A lone tryptophan, set where a short loop runs into a helix, is the landmark of this site on an Ead/Ea22-like family protein from Enterobacteriaceae. The site's two helices display leucines and other nonpolar side chains, bordered by charged ones. An 86-residue minibinder meets them with its own first two helices.

Target sequence: MSNIDKQKLREEFKMMQECYSDPADRERQVIYIAAEALLDELEAKGKSIDFLKDQLAQLANFNPDWDKLEAATDSLREHMAKLSSTEKRIAELEAREVVLPSTQDVHPLGPQSAKIFCEFHRSIVNRCTDEIRKVGVKVSIKGN

Starting binder: QTKKENKEKKEKYRAILHAALKSKLKEILKRVDDSDDEDEQERLLETAVELVEEFIELAKKVDEAVASGSEDEVEELIEEIEELLR

Structure prediction before any mutation:
Amino acid sequence: MSNIDKQKLREEFKMMQECYSDPADRERQVIYIAAEALLDELEAKGKSIDFLKDQLAQLANFNPDWDKLEAATDSLREHMAKLSSTEKRIAELEAREVVLPSTQDVHPLGPQSAKIFCEFHRSIVNRCTDEIRKVGVKVSIKGN
Amino acid sequence: QTKKENKEKKEKYRAILHAALKSKLKEILKRVDDSDDEDEQERLLETAVELVEEFIELAKKVDEAVASGSEDEVEELIEEIEELLR
């Protein structure tokens, strides 16, 4: 998933959080807050992997004395610990099972504008589900 | 005299051992680059960090063995490092 795709998805999760800021929409809002948090943790995992790769590559291409090599390994171990902590947070978020709201009509006998909103909402939910599933996270849609 | 000889031996072994570590790290990093699985990448990176840490521990023992004049211990430690990097 490209950096542009991740940023677009993050902005959509933020938009949905604002759309559901009313207390009556709290259950729906919490789902999008959790989805954004999961995306943040997945991005942090990728950045940590890239950092570790770069640091190990520097060691592989330089000829440092043992004191500098030892200091570099302290930094490497610290970042491995950060990566492990990130994975624990990802596992906690995944264990909650992200359940997106139903794509059914919000107003059974509502006006045409309510139907358009339901179609827009359904499109967003389906796309979010697809993108989250691409990274291997379990996602279900209520009533599916 | 002896201090100078020990320093030259330590520098010689450090160069040889560092070249071996660099070769192993490049091998692991190639496997990381070839992988599309972030969990596998993390496992490989953990292995690399563990290897560097264990390598430093053994390399320090080589320095001590050189300083004490224990040629048999130096040979044993070099074999242990070669096995670590296999």
């Amino acid at each position: 998933m490209s950096n542009i795709d991740k940023q677009k998805l993050r902005e959509e999760f933020k938009m949905m959080q604002e759309c559901y800021s009313d207390p009556a929409d709290r259950e729906r809002q919490v789902i999008y807050i959790a989805a954004e948090a999961l995306l943040d943790e997945l991005e942090a995992k990728g950045k940590s992997i890239d950092f570790l790769k770069d640091q190990l590559a520097q060691l592989a291409n330089f000829n440092p004395d043992w004191d500098k090599l030892e200091a570099a390994t302290d930094s490497l171990r610290e970042h491995m610990a950060k990566l492990s902590s990130t994975e624990k947070r990802i596992a906690e978020l995944e264990a909650r099972e992200v359940v997106l709201p139903s794509t059914q009509d919000v107003h059974p006998l509502g006006p045409q504008s309510a139907k358009i909103f339901c179609e827009f909402h359904r499109s967003i939910v389906n796309r979010c589900t697809d993108e989250i599933r691409k990274v291997g996270v379990k996602v279900s849609i209520k009533g599916n | 005299q002896t201090k100078k000889e020990n320093k030259e031996k330590k520098e010689k072994y450090r160069a040889i051992l560092h070249a071996a570590l660099k070769s192993k790290l490049k091998e692991i990093l190639k496997r990381v680059d070839d992988s599309d699985d972030e969990d596998e990448q993390e496992r490989l990176l953990e292995t690399a960090v563990e290897l560097v840490e264990e390598f430093i521990e053994l390399a320090k023992k080589v320095d001590e063995a050189v300083a004490s004049g224990s040629e048999d211990e130096v040979e044993e430690l070099i074999e242990e490092i070669e096995e670590l990097l296999r």

All structures and outcomes here are a model's predictions, and none is a laboratory measurement. Each mutant is made from, and compared with, the baseline, meaning the best design so far.

## Position 49

The first replacement is V to I at position 49, in binder helix 2, where valine touches the target's L76 and M80. Taken alone, it may well tighten binding, the model predicts, and it enters the baseline. Isoleucine keeps those partners and also reaches the target's L56 and R77. Its extra carbon probably fills spare room while preserving valine's branched shape.

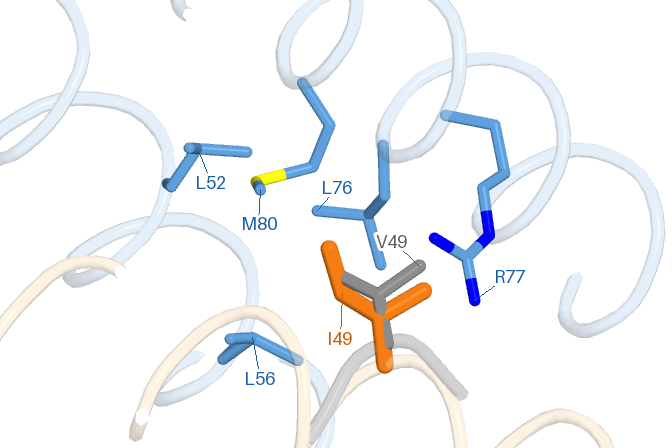
V to I at position 49, with the old side chain gray, the new one orange, and target residues including L56, L76, R77 and M80 blue. Dashes in these pictures mark polar contacts in a single prediction; a bond that most other predictions lack is treated as absent in the text.

## Position 18

H to A at position 18, in helix 1, removes a histidine that hydrogen-bonds to the backbone of the target's F62 and lies against N63 and P64. The replacement is predicted to be binding-neutral, and histidine stays. Alanine touches only P64, which suggests that the hydrogen bond adds little. Near solvent, such bonds often just substitute for bonds to water.

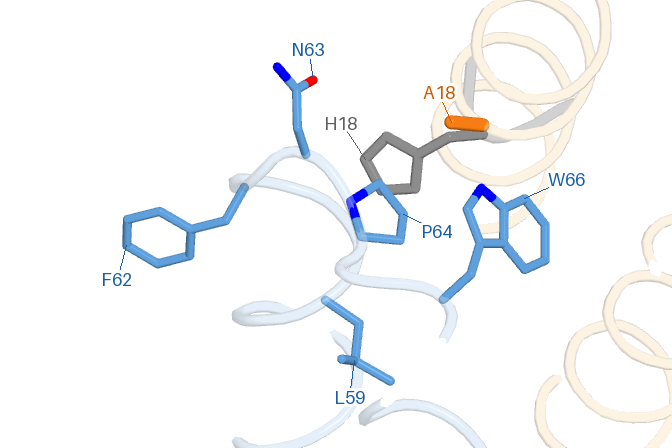
H to A at position 18, beside the target's F62, N63 and P64.

## Position 52

V to F at position 52 changes a helix 2 residue resting on the target's L69 and T73. In the model, this appears to impair binding, so the baseline holds. Phenylalanine keeps L69 and reaches L56 and L59, but leaves T73. The rigid ring may fit awkwardly between the target's helices, however well its chemistry matches the leucines.

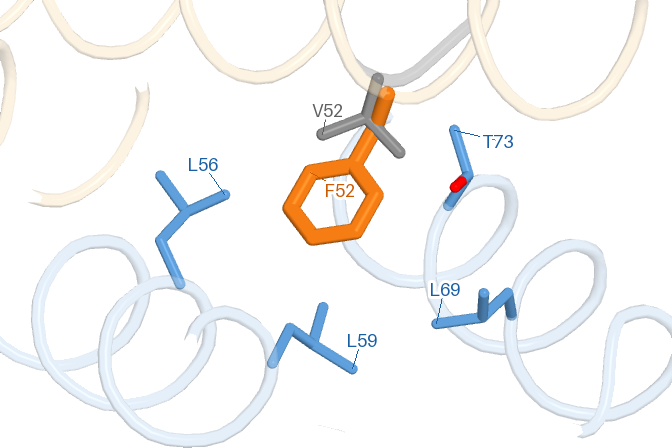
V to F at position 52, among the target's L56, L59, L69 and T73.

## Positions 41 and 42

This mutant combines Q to D at position 41 with E to F at position 42. The glutamine touches the target's I49, while the glutamate touches L83 and sits near the like-charged E87. The binder ends up with far worse predicted binding, and neither replacement is kept. Aspartate finds no lasting partner, while phenylalanine spreads over the target's M80, L83, S84 and E87. The ring may crowd the interface, or aspartate may unsettle an already acidic stretch of the binder.

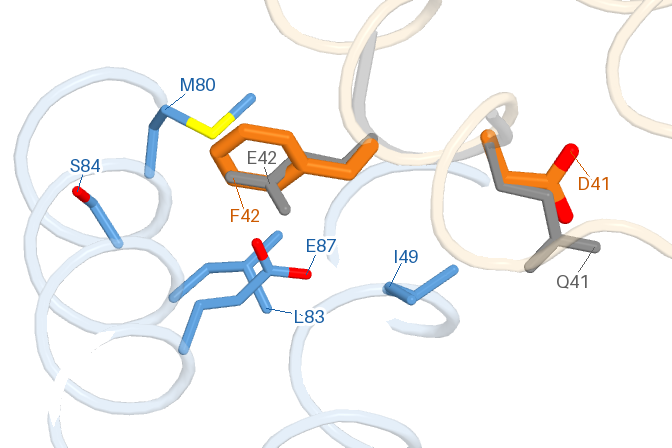
Q to D at position 41 and E to F at position 42, with the target's I49, M80, L83, S84 and E87.

## Positions 14 and 33

R to W at position 14 comes with D to W at position 33. The arginine lies against the target's tryptophan, W66, and the aspartate forms a salt bridge with its K53. With these replacements, recognition of the target is expected to deteriorate, so both are dropped. The binder's W14 touches W66 and L69, and its W33 touches K53 and A57. The salt bridge disappears, along with some helix 2 contacts, so the bulky rings may be displacing the binder. Either could be responsible.

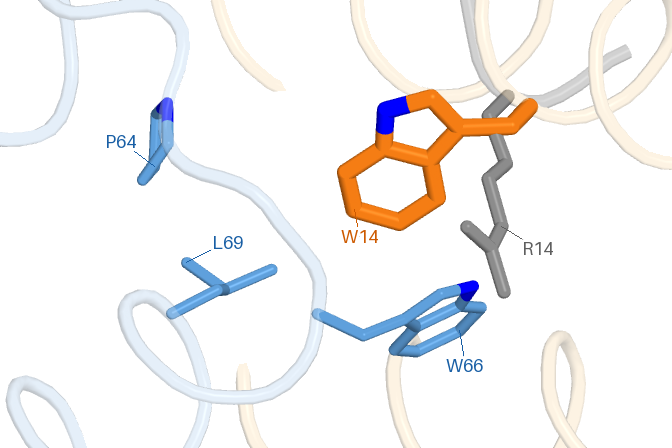
R to W at position 14, near the target's P64, W66 and L69.

## Position 14

R to K at position 14 changes that same arginine beside the target's W66. The modelled complex appears more stable, and lysine joins the baseline. It still contacts W66, while the binder's H18 gains a hydrogen bond to the target's P64 backbone. The slimmer cation may sit more easily against the ring, though the contacts offer no clear explanation.

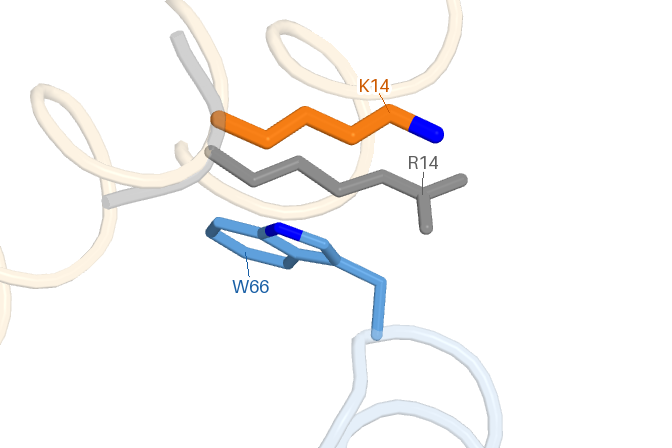
R to K at position 14, beside the target's W66.

## Position 26

K to V at position 26 shortens a helix 1 side chain that touches the target's A60. This mutant may well bind less tightly, by prediction, and is set aside. Valine makes no consistent contact, and the binder's H18 loses its P64 hydrogen bond and its packing against W66. Lysine's long stem probably spans a gap that valine cannot, and valine is also less comfortable in a helix.

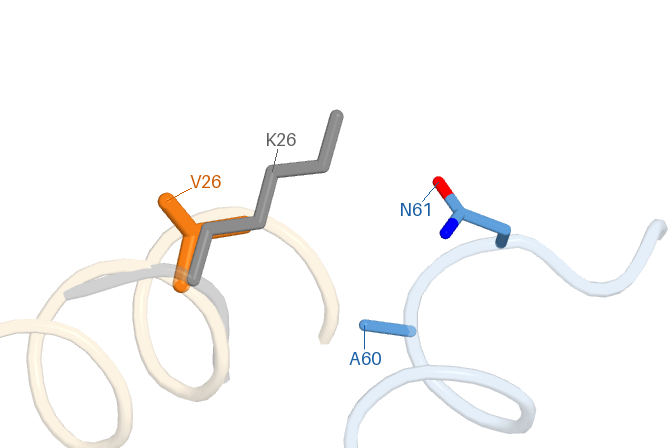
K to V at position 26, opposite the target's A60 and N61.

## Positions 18 and 45

Here H to I at position 18 accompanies L to K at position 45. In this baseline, the histidine hydrogen-bonds to the target's W66 and P64 backbone, and the leucine nestles among its I49, L52 and K53. The pair is a large predicted loss for binding and is discarded. The model cannot place the binder reliably, so there are no new contacts to read. Because alanine is tolerated at 18, suspicion falls on burying a charge at 45, next to a target lysine, although the isoleucine could contribute too.

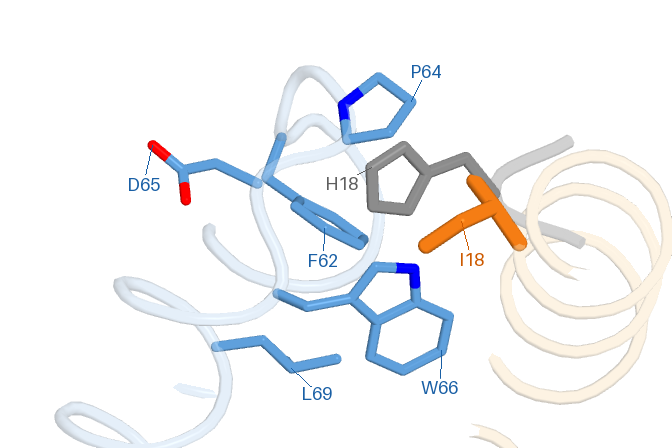
H to I at position 18, near the target's F62, P64, D65 and W66.

## Position 29, phenylalanine

L to F at position 29 enlarges a helix 1 residue touching the target's K53, L56 and A57. The replacement appears to weaken modelled binding, and leucine remains. Phenylalanine retains L56 and A57 but loses K53. The space against the target's helix may be too shallow for a ring.

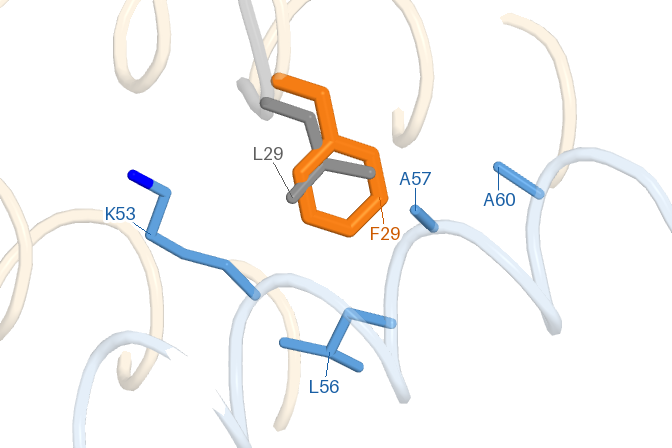
L to F at position 29, facing the target's K53, L56, A57 and A60.

## Position 29, valine

L to V at position 29 shrinks the same leucine against the target's K53, L56 and A57. The binder ends up with about the same predicted binding, leaving the baseline unchanged. Valine also keeps L56 and A57 while losing K53, and the binder's D33 salt bridge lapses. Bulk, more than the missing K53 contact, is therefore the likely problem with phenylalanine.

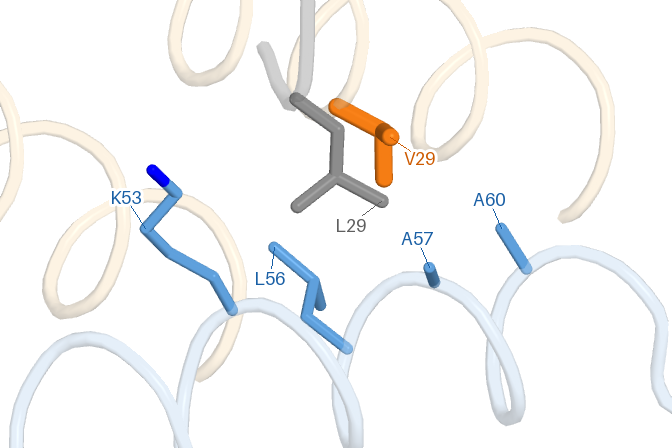
L to V at position 29, facing the target's K53, L56, A57 and A60.

## Positions 38 and 59

E to L at position 38 and A to P at position 59 alter opposite ends of helix 2, where glutamate touches the target's I49 and alanine touches W66. Recognition is expected to deteriorate sharply, and both are rejected. Leucine contacts the target's K45 and I49, and proline still meets W66, but the binder's K14 and I56 lose that tryptophan. Proline cannot donate a backbone hydrogen bond and may distort the helix, making it the likelier cause, though it is not tested alone.

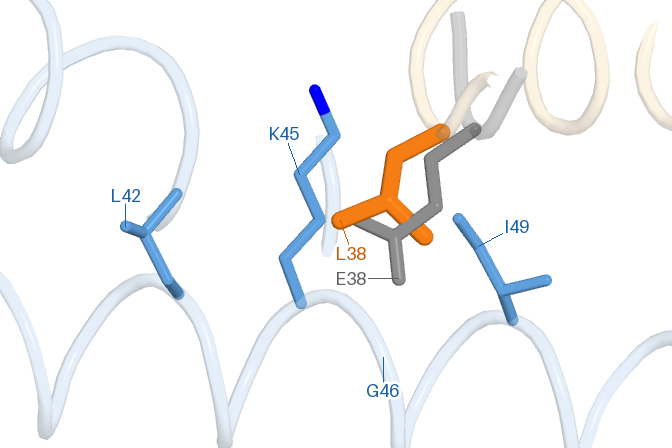
E to L at position 38, near the target's K45, G46 and I49.

## Positions 32 and 52

V to I at position 32 is paired with V to M at position 52. In the baseline, these valines touch the target's K53 and T73, respectively. The complex appears more stable in the prediction, and both replacements are carried forward. Isoleucine stays on K53, while methionine keeps T73 and adds L56 and L76. Unlike phenylalanine, methionine can bend to follow a groove, which plausibly helps, but the credit belongs to the pair.

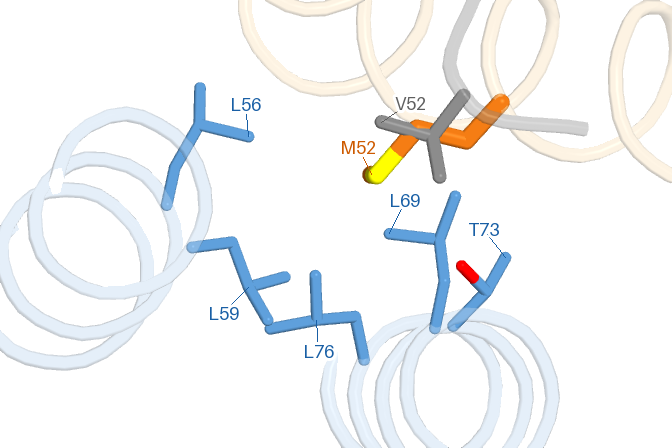
V to M at position 52, among the target's L56, L59, L69, T73 and L76.

## Positions 42 and 46

This mutant has E to I at position 42 and E to D at position 46. The first glutamate touches the target's L83 near E87, and the second bridges to R77 and touches M80. The mutant may well bind as tightly as the baseline, in the model's view, and is not adopted. Isoleucine contacts the target's I49 and L83, and aspartate preserves the contacts at 46. Removing the like charge near E87 brings no evident benefit here, so that repulsion is probably mild.

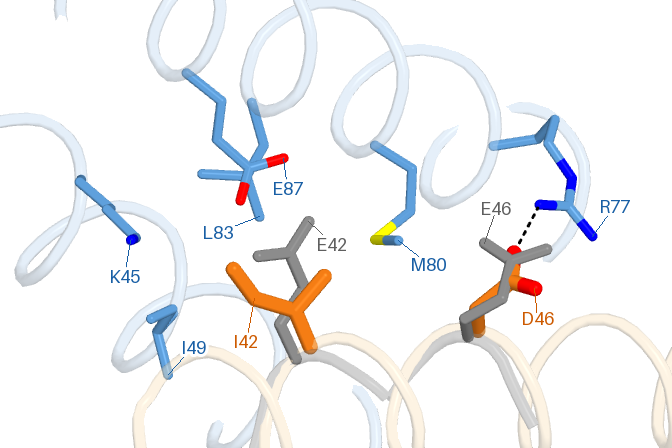
E to I at position 42 and E to D at position 46, with the target's I49, R77, M80, L83 and E87.

## Position 81

I to T at position 81 lies in helix 3, where isoleucine has no regular contact with the target. The replacement is computed to be binding-neutral and is not kept. Threonine makes no contact either, consistent with a position away from the interface.

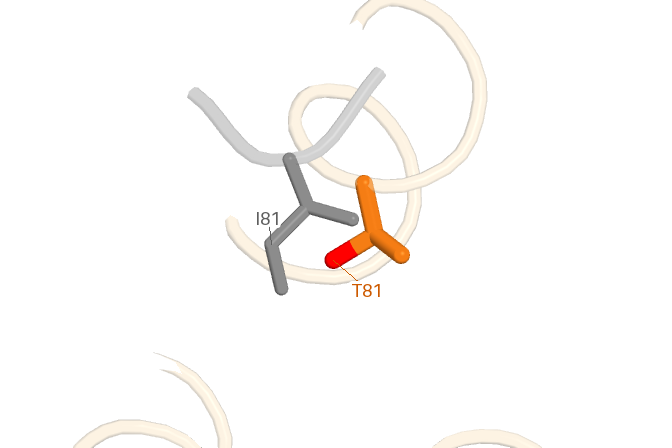
I to T at position 81, with no target residue close enough to draw.

## Positions 42 and 53

E to N at position 42 joins E to D at position 53. The former glutamate sits by the target's L83 and E87, and the latter forms a salt bridge with R77. Together they appear to impair predicted binding, so the baseline stands. Asparagine hydrogen-bonds to E87 but leaves L83. Aspartate still bridges to R77, yet the binder's E46 and I49 lose that arginine. The shorter acid may draw R77 out of place, or the lost L83 contact may matter.

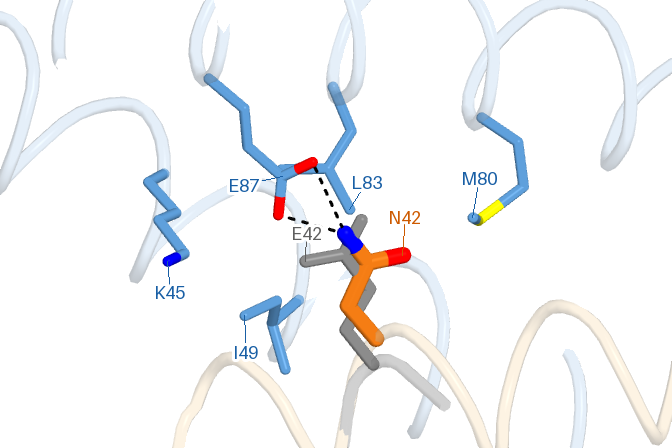
E to N at position 42, near the target's M80, L83 and E87.

## Positions 29 and 46

L to V at position 29 now comes with E to D at position 46. The leucine touches the target's L56 and A57, and the glutamate engages R77 and M80. The binder ends up binding about as well as before in the model, and neither is retained. Both shorter side chains keep their partners, suggesting some leeway in length at these positions.

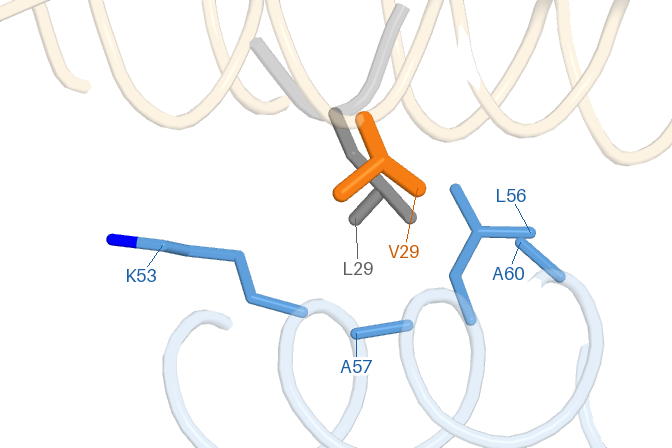
L to V at position 29, opposite the target's L56 and A57.

## Position 41

Q to I at position 41 replaces the glutamine lying against the target's I49. Recognition is expected to continue essentially unaltered, and glutamine stays. Isoleucine only grazes the target's I49 and K53, so it probably buries too little surface to help.

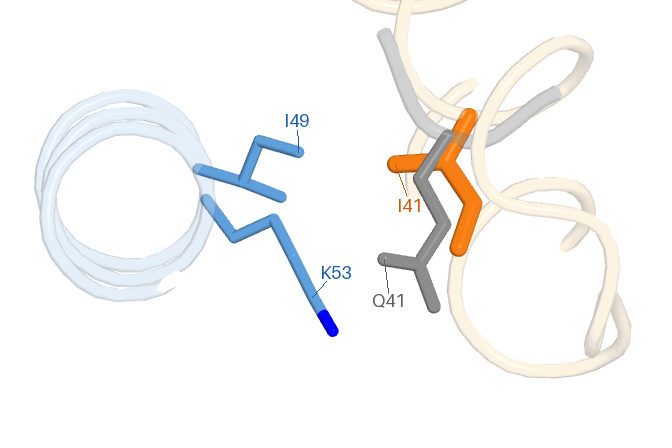
Q to I at position 41, near the target's I49 and K53.

## The resulting design

The best design carries R to K at position 14, V to I at positions 32 and 49, and V to M at position 52. It is predicted to bind far better than the starting binder, with a confidently modelled interface.

Final binder: QTKKENKEKKEKYKAILHAALKSKLKEILKRIDDSDDEDEQERLLETAIELMEEFIELAKKVDEAVASGSEDEVEELIEEIEELLR

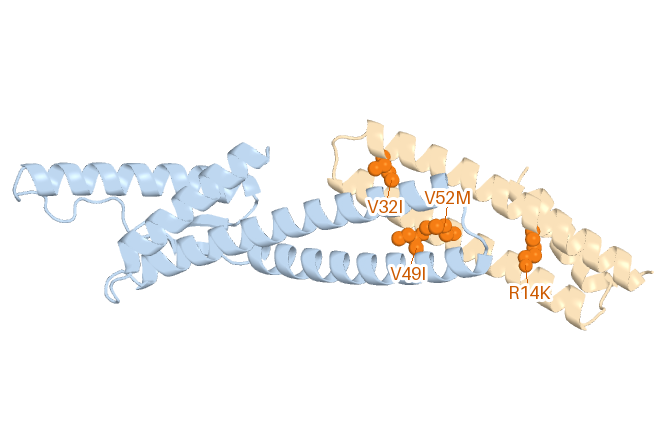
The whole final complex, with the target pale blue, the binder pale orange, and side chains that differ from the start as orange spheres.

## What the target wants

The predictions favor aliphatic side chains along the target's nonpolar strip, which includes L52, L56, L76 and M80. On the binder, that means leucine at 45, isoleucine at 49, leucine or valine at 29, and methionine at 52 together with isoleucine at 32.

The target's W66 is enclosed by the binder's K14, L17, H18, F55, I56 and A59. Lysine is preferred to arginine at 14, and position 18 tolerates alanine. Lysine at 26, reaching the target's A60, fares better than valine.

Around the edges, the binder's D33, D39 and K60 pair with the target's K53, K45 and E70, while acids at 46 and 53 meet R77. Either acid appears to serve at 46, whereas glutamate is the safer choice at 53.

The predictions disfavor phenylalanine at 29 or 52. From mutants with paired replacements, they more tentatively warn against large rings at 14, 33 or 42, aspartate at 41, a charge at 45, and proline in helix 2. Overall, they favor modest, well-fitting side chains over added bulk.